Scientist: The target is a cyclic nucleotide-binding domain-containing protein from a Gammaproteobacteria bacterium.

Target sequence: MRLQSKQLGAKREMSQILDKAEVLERLSGLTTETYSAGETVLATGTSTGKLLILKEGLVEVVKDGVQIEQVDEPGKLFGELSVLLGNPHGADVRTLEPTTFYVTRASTFLHVDPMAALYVAMVLAERVDATNRALVELSKQLEDPSESRGAIAETLETIARAIQYGGPAF

Starting minibinder: MEDEDEEEEEEGEDGLIKLIKALVKTLIFNLEDFEEMSEDKDDPEARKELIKKVIEANEKILKAAKEVIKEFLEVED

This is the structural model for those sequences.
Amino acid sequence: MRLQSKQLGAKREMSQILDKAEVLERLSGLTTETYSAGETVLATGTSTGKLLILKEGLVEVVKDGVQIEQVDEPGKLFGELSVLLGNPHGADVRTLEPTTFYVTRASTFLHVDPMAALYVAMVLAERVDATNRALVELSKQLEDPSESRGAIAETLETIARAIQYGGPAF
Amino acid sequence: MEDEDEEEEEEGEDGLIKLIKALVKTLIFNLEDFEEMSEDKDDPEARKELIKKVIEANEKILKAAKEVIKEFLEVED
Repeated sequence: MRLQSKQLGAKREMSQILDKAEVLERLSGLTTETYSAGETVLATGTSTGKLLILKEGLVEVVKDGVQIEQVDEPGKLFGELSVLLGNPHGADVRTLEPTTFYVTRASTFLHVDPMAALYVAMVLAERVDATNRALVELSKQLEDPSESRGAIAETLETIARAIQYGGPAF
Repeated sequence: MEDEDEEEEEEGEDGLIKLIKALVKTLIFNLEDFEEMSEDKDDPEARKELIKKVIEANEKILKAAKEVIKEFLEVED
């Protein structure tokens, strides 16, 4: 694909762009909070003002008494919807083992933690991008009468997970 | 009187914070539309049209996100 090489080349000359992993590493100056196993870190219906970024450990997300996800991937966000939209938390986040988070607050987010704000933006953009790639695949599958219902169902699951959690769940 | 306030209020944090809020709202909108997109018992042409509209809306916000994030990263360089 050589069609737009001038445009791509110009963008690549500015290619000292930090990737998500590098931005996450720069968060080492943020306050951390550590929880024991079995603690509820965010509770449904509360408004903590905290946005949490998993540093190390294992958590579960529980909605309406049902575990909907277990997460051990460093860099996963929690509380972002509540903090960014001003809504109460919609699920419980509980620790399954000792867990440490980077912590930032909505009210000081950009002024105190500009790298945290950048990280959050990159993670959310990646979720929208992953969602959109799966939607494009679904669109193609629906135009192809030979496409299997099983493949379409798998794509629908990918979309749902990308929207809600940014990655694979159970 | 209203003319006096409009500029200073959100300039310092506007671009990145506004982008973050837009991305979150986009994900919520995608989730709401996903429930309709996942059902196959209605008009299949309406389903395909909805998917295309969601893709187009997502592409617009992703383009804006790339510009905002790039501007922030260039300040870091």

Colleague: Every structure and binding effect here is computed, not measured.

Scientist: The first round swaps binder isoleucine 55 to valine and glutamate 76 to leucine. On the target, Ile55 touches Leu135 and Val136, and Glu76 touches Met115. How does recognition change?

Colleague: Predicted recognition is unchanged. Both keep their partners, and Val55 adds target Asn132, so a smaller branched side chain seems sufficient there. We keep the starting design.

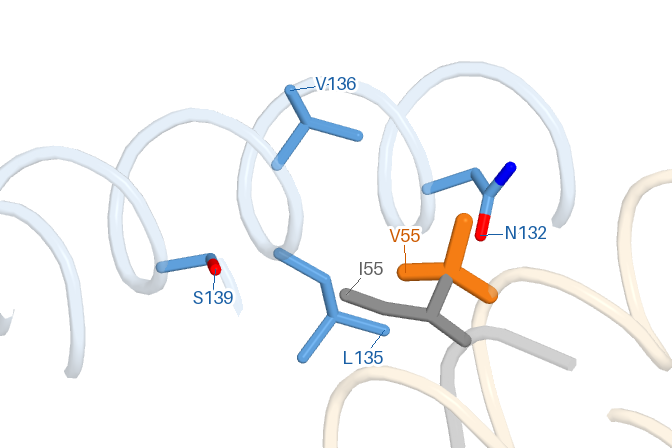
Isoleucine 55 to valine near target Asn132, Leu135 and Val136, with the old side chain gray, the new orange and target residues blue. Dashes in these pictures mark polar contacts in a single prediction; the text follows the consensus of the predictions, so the two can differ.

Scientist: Does binding rise with methionine 37 to phenylalanine and isoleucine 61 to valine? Met37 rests on target Leu135, and Ile61 grazes target Val128.

Colleague: No, predicted binding stays flat. Phe37 adds target Leu138 and Leu156, but binder Ser38 loses Leu156 and binder Leu27 loses target Ile163, perhaps cancelling the gain.

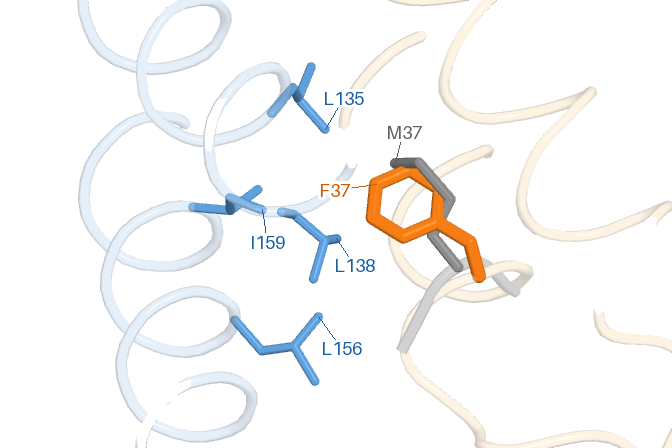
Methionine 37 to phenylalanine among target Leu135, Leu138 and Leu156.

Scientist: Next come glutamate 13 to lysine, arginine 47 to lysine, isoleucine 55 to leucine and lysine 70 to phenylalanine. Glu13 brushes target His111, Arg47 meets target Leu142, Ile55 sits as before, and Lys70 has no steady partner. Does this hurt?

Colleague: Yes, the predicted interaction suffers badly. Lys47 nearly loses Leu142, but Lys13 hydrogen-bonds to His111's backbone and Leu55 keeps its partners. Phe70 only skims the target. These contacts don't explain such a drop.

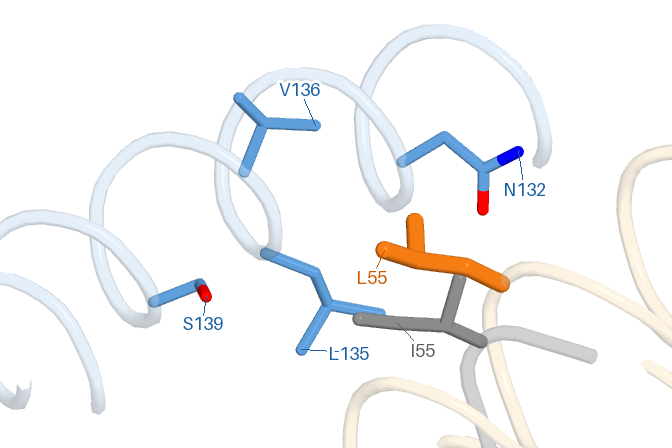
Isoleucine 55 to leucine beside target Asn132, Leu135 and Val136.

Scientist: Do glutamate 13 to arginine, leucine 27 to isoleucine, leucine 31 to asparagine and isoleucine 69 to valine improve or worsen binding? On the target, Glu13 brushes His111, Leu27 touches Arg127, Val128 and Ile163, Leu31 touches Ile163, and Ile69 touches Leu118 and Met122.

Colleague: Neither; the prediction looks neutral. Ile27 trades Ile163 for target Leu124, and Val69 keeps Leu118. Asn31 still reaches Ile163, suggesting that position needn't be hydrophobic.

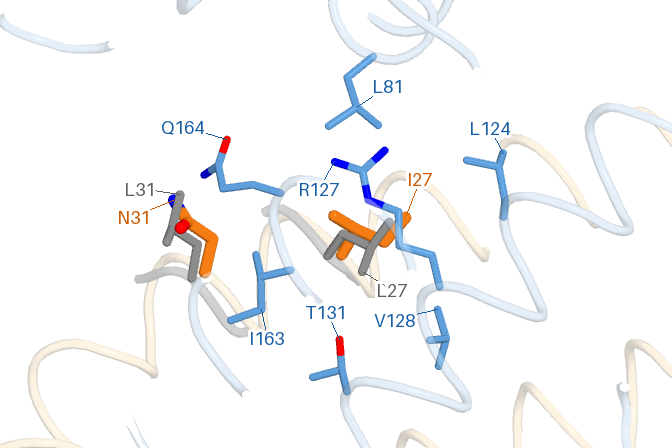
Leucine 27 to isoleucine and leucine 31 to asparagine near target Leu124, Val128 and Ile163.

Scientist: How do isoleucine 20 to valine and isoleucine 28 to phenylalanine alter recognition? Ile20 lies against target Leu84, Ala117 and Ala121, and Ile28 against target Leu85.

Colleague: Modelled recognition stays the same. Val20 keeps Ala121 and picks up target Leu110, while Phe28 still meets only Leu85, so its ring apparently adds little.

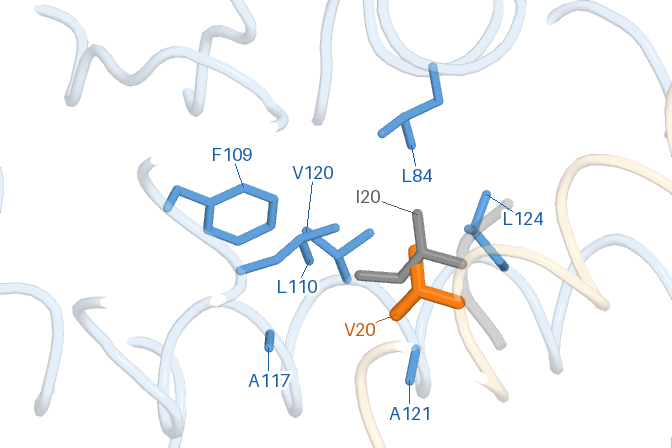
Isoleucine 20 to valine near target Leu84, Leu110 and Ala121.

Scientist: Does binding rise after leucine 62 to valine and leucine 73 to isoleucine? Leu62 covers target Ala125, Val128 and Asp129; Leu73 meets target Ile17 and Leu118.

Colleague: No, it is predicted to stay level. Val62 loses Ala125 and Ile73 loosens its hold. A new salt bridge from binder Asp40 to target Arg149 may compensate.

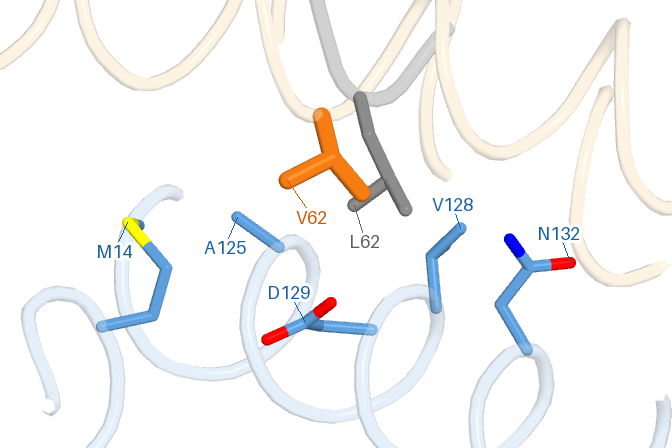
Leucine 62 to valine beside target Ala125, Val128 and Asp129.

Scientist: Would leucine 31 to phenylalanine and isoleucine 69 to methionine hurt? The old residues touch target Ile163, and target Leu118 and Met122, respectively.

Colleague: No, the modelled interaction holds steady. Phe31 adds target Gly167 and Met69 adds target Ala121, but binder Lys48 loses its salt bridge to target Glu143. Extra packing seems to bring no net benefit.

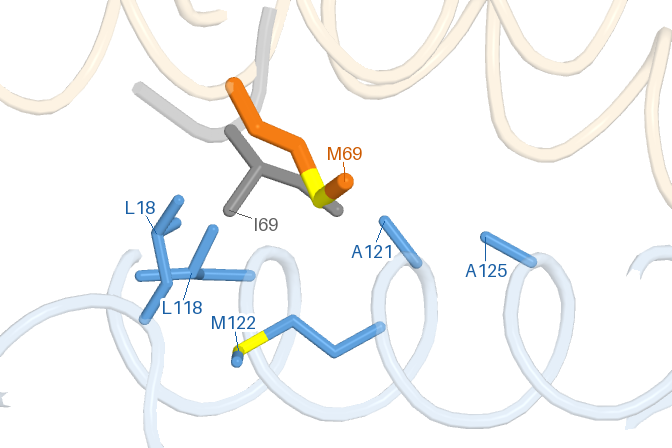
Isoleucine 69 to methionine near target Leu118, Ala121 and Met122.

Scientist: Consider leucine 27 to valine, leucine 62 to aspartate, phenylalanine 72 to tyrosine and leucine 73 to lysine. Leu27 and Leu62 flank target Val128, while Phe72 and Leu73 share target Leu118. Better or worse?

Colleague: Much worse, by prediction. Asp62 sits close to target Asp129, where like charges probably repel. Val27 also leaves Val128, and Tyr72 and Lys73 largely give up Leu118, so blame may be shared.

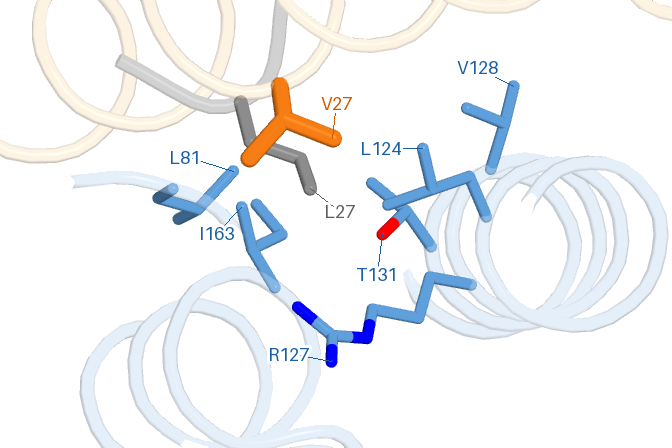
Leucine 27 to valine near target Leu81, Val128 and Ile163.

Scientist: What happens to recognition with glutamate 13 to tyrosine, valine 24 to alanine, isoleucine 51 to threonine and aspartate 77 to glutamine? On the target, Glu13 grazes His111, Val24 touches Leu84 and Leu85, Ile51 touches Leu138, and Asp77 has no steady partner.

Colleague: Predicted recognition improves, making this the best design so far. Tyr13 packs against target Leu110, His111 and Pro114 and hydrogen-bonds to the backbone at Phe109 and from His111 through Asp113. Ala24 keeps its leucines, Thr51 adds target Ser139, and Gln77 stays free. A ring that both packs and hydrogen-bonds plausibly suits this helix end and loop, though no variant isolates it.

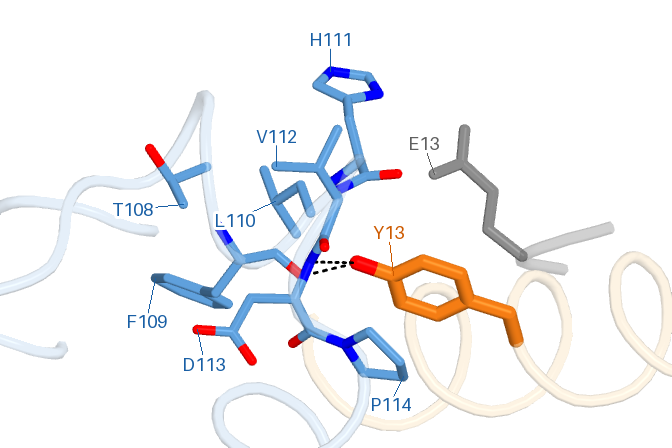
Glutamate 13 to tyrosine beside target Phe109 through Pro114, with the old binder laid onto the new pose.

Scientist: From that design, does binding rise with asparagine 30 to tyrosine and phenylalanine 34 to leucine? Asn30 touches target Thr131 and Ile163; Phe34 spans target Leu156, Ile159, Ala160 and Ile163.

Colleague: No, predicted binding falls sharply. Tyr30 adds target Leu135 and Ile159, while Leu34 loses Leu156 and Ile163. The new ring may crowd the space between the target's helices, but the swaps aren't separated.

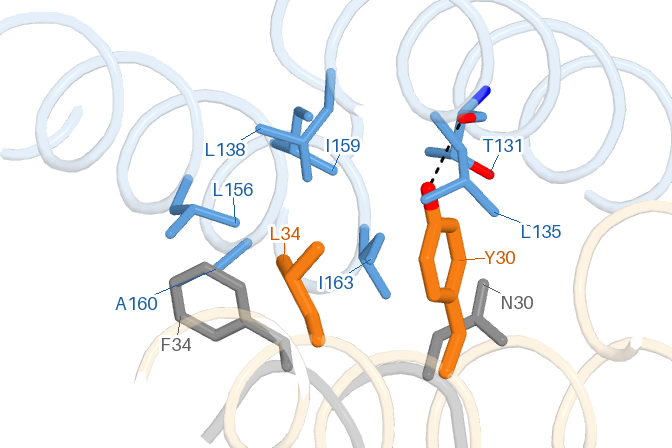
Asparagine 30 to tyrosine and phenylalanine 34 to leucine near target Thr131, Ile159 and Ile163.

Scientist: Are isoleucine 20 to phenylalanine, leucine 23 to proline, aspartate 40 to asparagine and leucine 73 to alanine likely to hurt? Ile20 and Leu23 surround target Ala121, Asp40 has no steady partner here, and Leu73 touches target Leu118.

Colleague: Yes, severely in the prediction, which cannot place the binder reliably. Contacts therefore tell us nothing, but proline could disrupt the binder's first helix, and Phe20 may be too bulky.

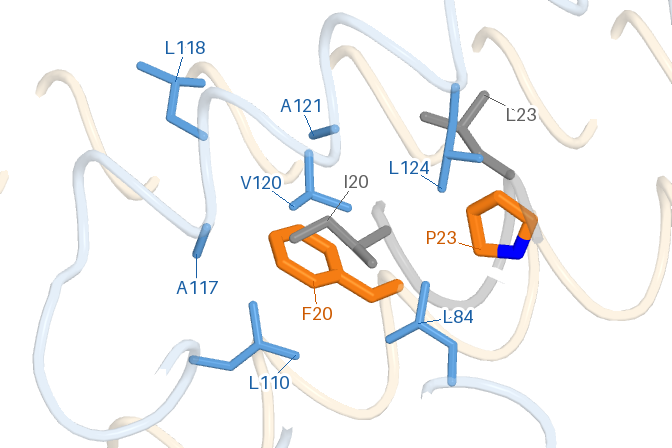
Isoleucine 20 to phenylalanine and leucine 23 to proline, with target Leu84, Ala121 and Leu124.

Scientist: Do isoleucine 17 to valine, lysine 21 to leucine, alanine 24 to tryptophan and serine 38 to methionine improve or worsen binding? On the target, Ile17 touches Leu110, Lys21 grazes it, Ala24 meets Leu84 and Leu85, and Ser38 grazes Leu156.

Colleague: They greatly worsen predicted binding. Val17 keeps Leu110, Leu21 loses it, and Met38 settles on Leu156. Trp24 reaches target Glu80, Leu81 and Leu124, while binder Ile20 loses target Leu84 and Val120. Tryptophan may be wedging the helix away.

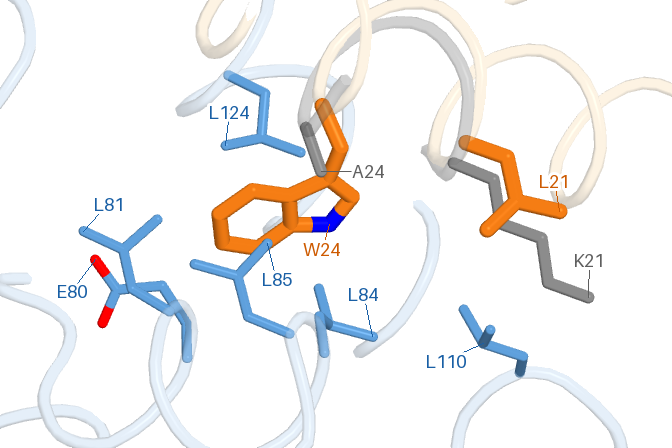
Alanine 24 to tryptophan and lysine 21 to leucine near target Leu81, Leu84 and Leu110.

Scientist: How do isoleucine 20 to threonine and leucine 73 to isoleucine alter recognition? Ile20 touches target Leu84, Ala117, Val120 and Ala121; Leu73 touches target Leu118.

Colleague: Modelled recognition improves, and this becomes the best design so far. Thr20 gives up only Ala117, and Ile73 keeps Leu118. Binder Tyr13 now packs against target Ala117 and Asp113, though it loses some backbone hydrogen bonds. A smaller residue 20 may let the helix settle, but valine was neutral in an earlier combination, so credit stays with the pair.

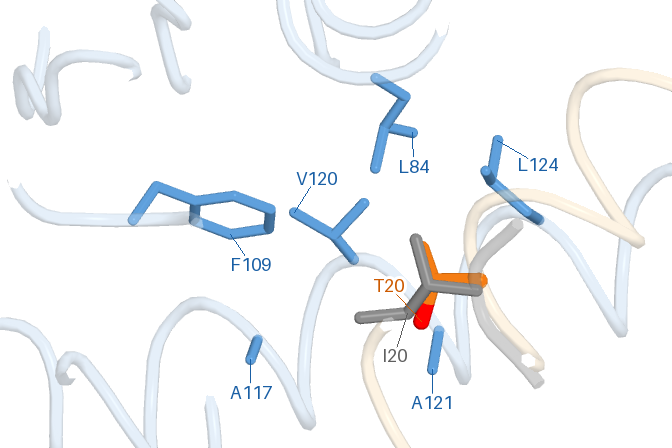
Isoleucine 20 to threonine among target Leu84, Val120 and Ala121.

Scientist: Building on that, does binding rise with leucine 31 to glutamine and aspartate 40 to asparagine? Leu31 touches target Ile163, and Asp40 now forms a salt bridge with target Arg149.

Colleague: No, computed binding stays flat. Gln31 only brushes Ile163 and the bridge disappears, so both contacts look dispensable.

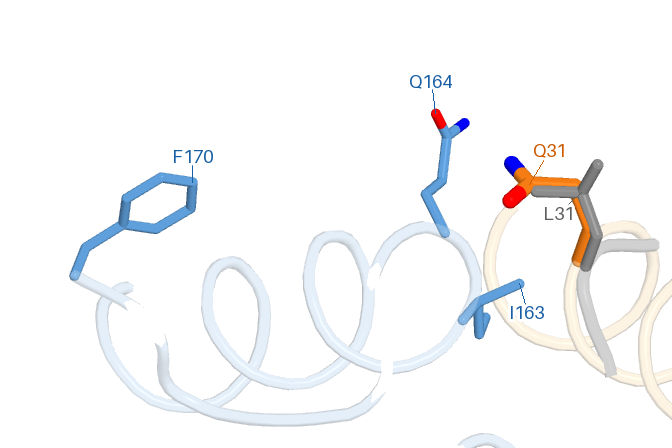
Leucine 31 to glutamine near target Ile163 and Gln164.

Scientist: Would leucine 27 to tyrosine, arginine 47 to methionine, leucine 62 to threonine and phenylalanine 72 to valine hurt? On the target, Leu27 and Leu62 flank Val128, Arg47 meets Leu142, and Phe72 covers Pro114 and Leu118.

Colleague: Yes, the predicted interaction weakens. Tyr27 leaves Val128, and Val72 loses steady contact. Met47 adds target Leu138, while Tyr27 hydrogen-bonds to target Ile163's backbone and Thr62 to target Asp129. These gains apparently cannot replace the lost hydrophobic packing.

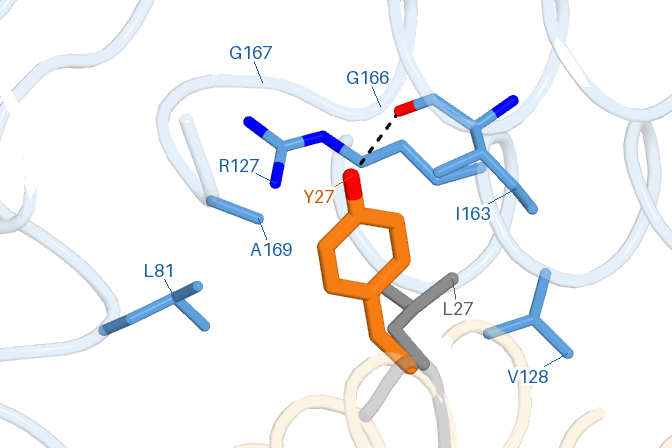
Leucine 27 to tyrosine near target Leu81, Val128 and Ile163.

Scientist: Do phenylalanine 34 to methionine and arginine 47 to glutamate improve or worsen binding? Phe34 spans the target's Leu156 to Ile163 patch, and Arg47 touches target Leu142.

Colleague: Neither; they are predicted to be neutral. Met34 keeps target Leu156 and Ile159 and adds Leu135. Glu47 keeps Leu142 and forms a salt bridge with target Arg149, perhaps too exposed to matter.

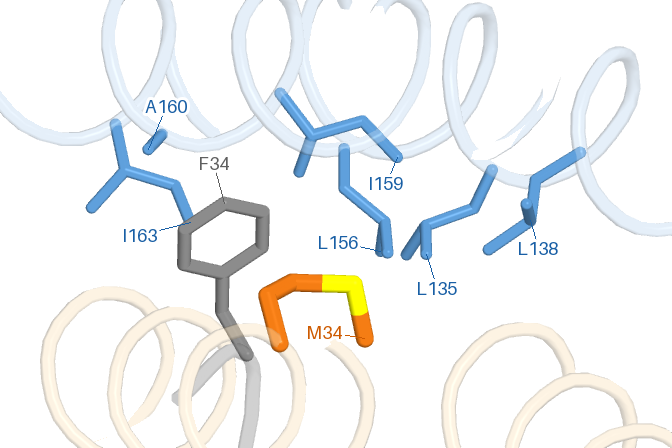
Phenylalanine 34 to methionine near target Leu135, Leu156 and Ile159.

Scientist: How does recognition respond to isoleucine 17 to leucine, threonine 26 to serine, leucine 31 to glutamine and phenylalanine 34 to valine? On the target, Ile17 touches Phe109 and Leu110, Thr26 touches Val128, and Leu31 and Phe34 share Ile163.

Colleague: Predicted recognition is unchanged. Leu17 and Gln31 keep their partners, Ser26 loosens, and Val34 retains target Ile159 and Ile163. Position 34 seems not to need a ring, which points suspicion at Tyr30 for the earlier drop.

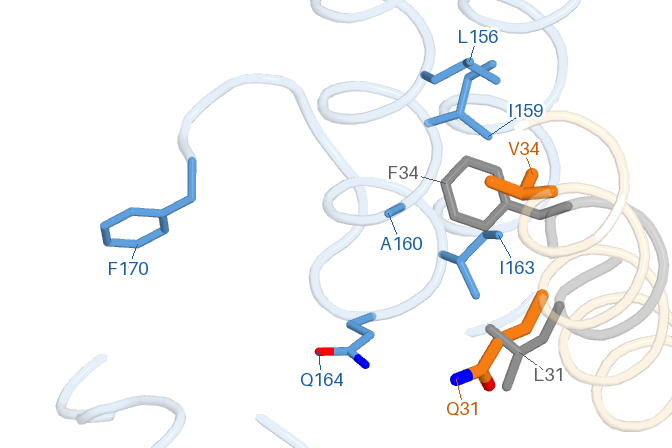
Phenylalanine 34 to valine and leucine 31 to glutamine near target Ile159 and Ile163.

Scientist: Which design comes out best overall?

Colleague: The one carrying Tyr13, Thr20, Ala24, Thr51, Ile73 and Gln77. It is predicted to bind better than the start, with a confidently modelled interface.

Final sequence: MEDEDEEEEEEGYDGLIKLTKALAKTLIFNLEDFEEMSEDKDDPEARKELTKKVIEANEKILKAAKEVIKEFIEVEQ

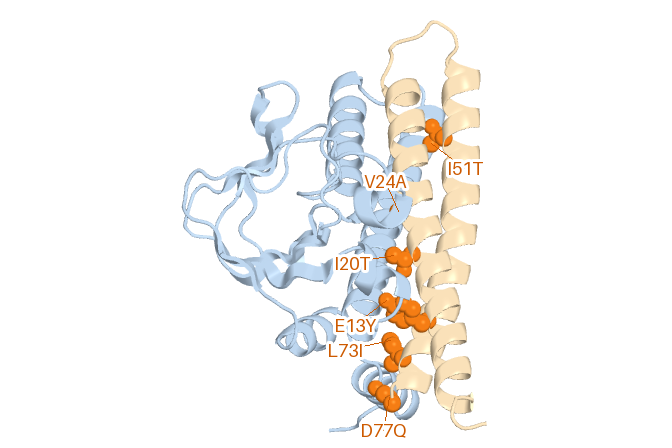
The final complex, target pale blue and binder pale orange, with side chains changed from the start as orange spheres.

Scientist: What does this target want from a binder?

Colleague: The predictions favor two helices covering its largely hydrophobic face. They favor tyrosine at binder position 13 against target Phe109 through Pro114, and compact residues at 20 and 24 beside target Leu84. Hydrophobic side chains at binder 23, 27 and 62 surround target Val128, those at 72 and 73 cover target Leu118, and one at 34 meets target Ile159. Binder Asn58 hydrogen-bonds to target Asn132, though it was never varied. Binder position 31 tolerates variety, and the salt bridges to target Arg149 look optional.

Since the swaps came in groups, the warnings are inferences: avoid large rings at binder 20, 24, 27 and 30, proline within the helix, negative charge facing target Asp129, and giving up Phe72's packing on the target.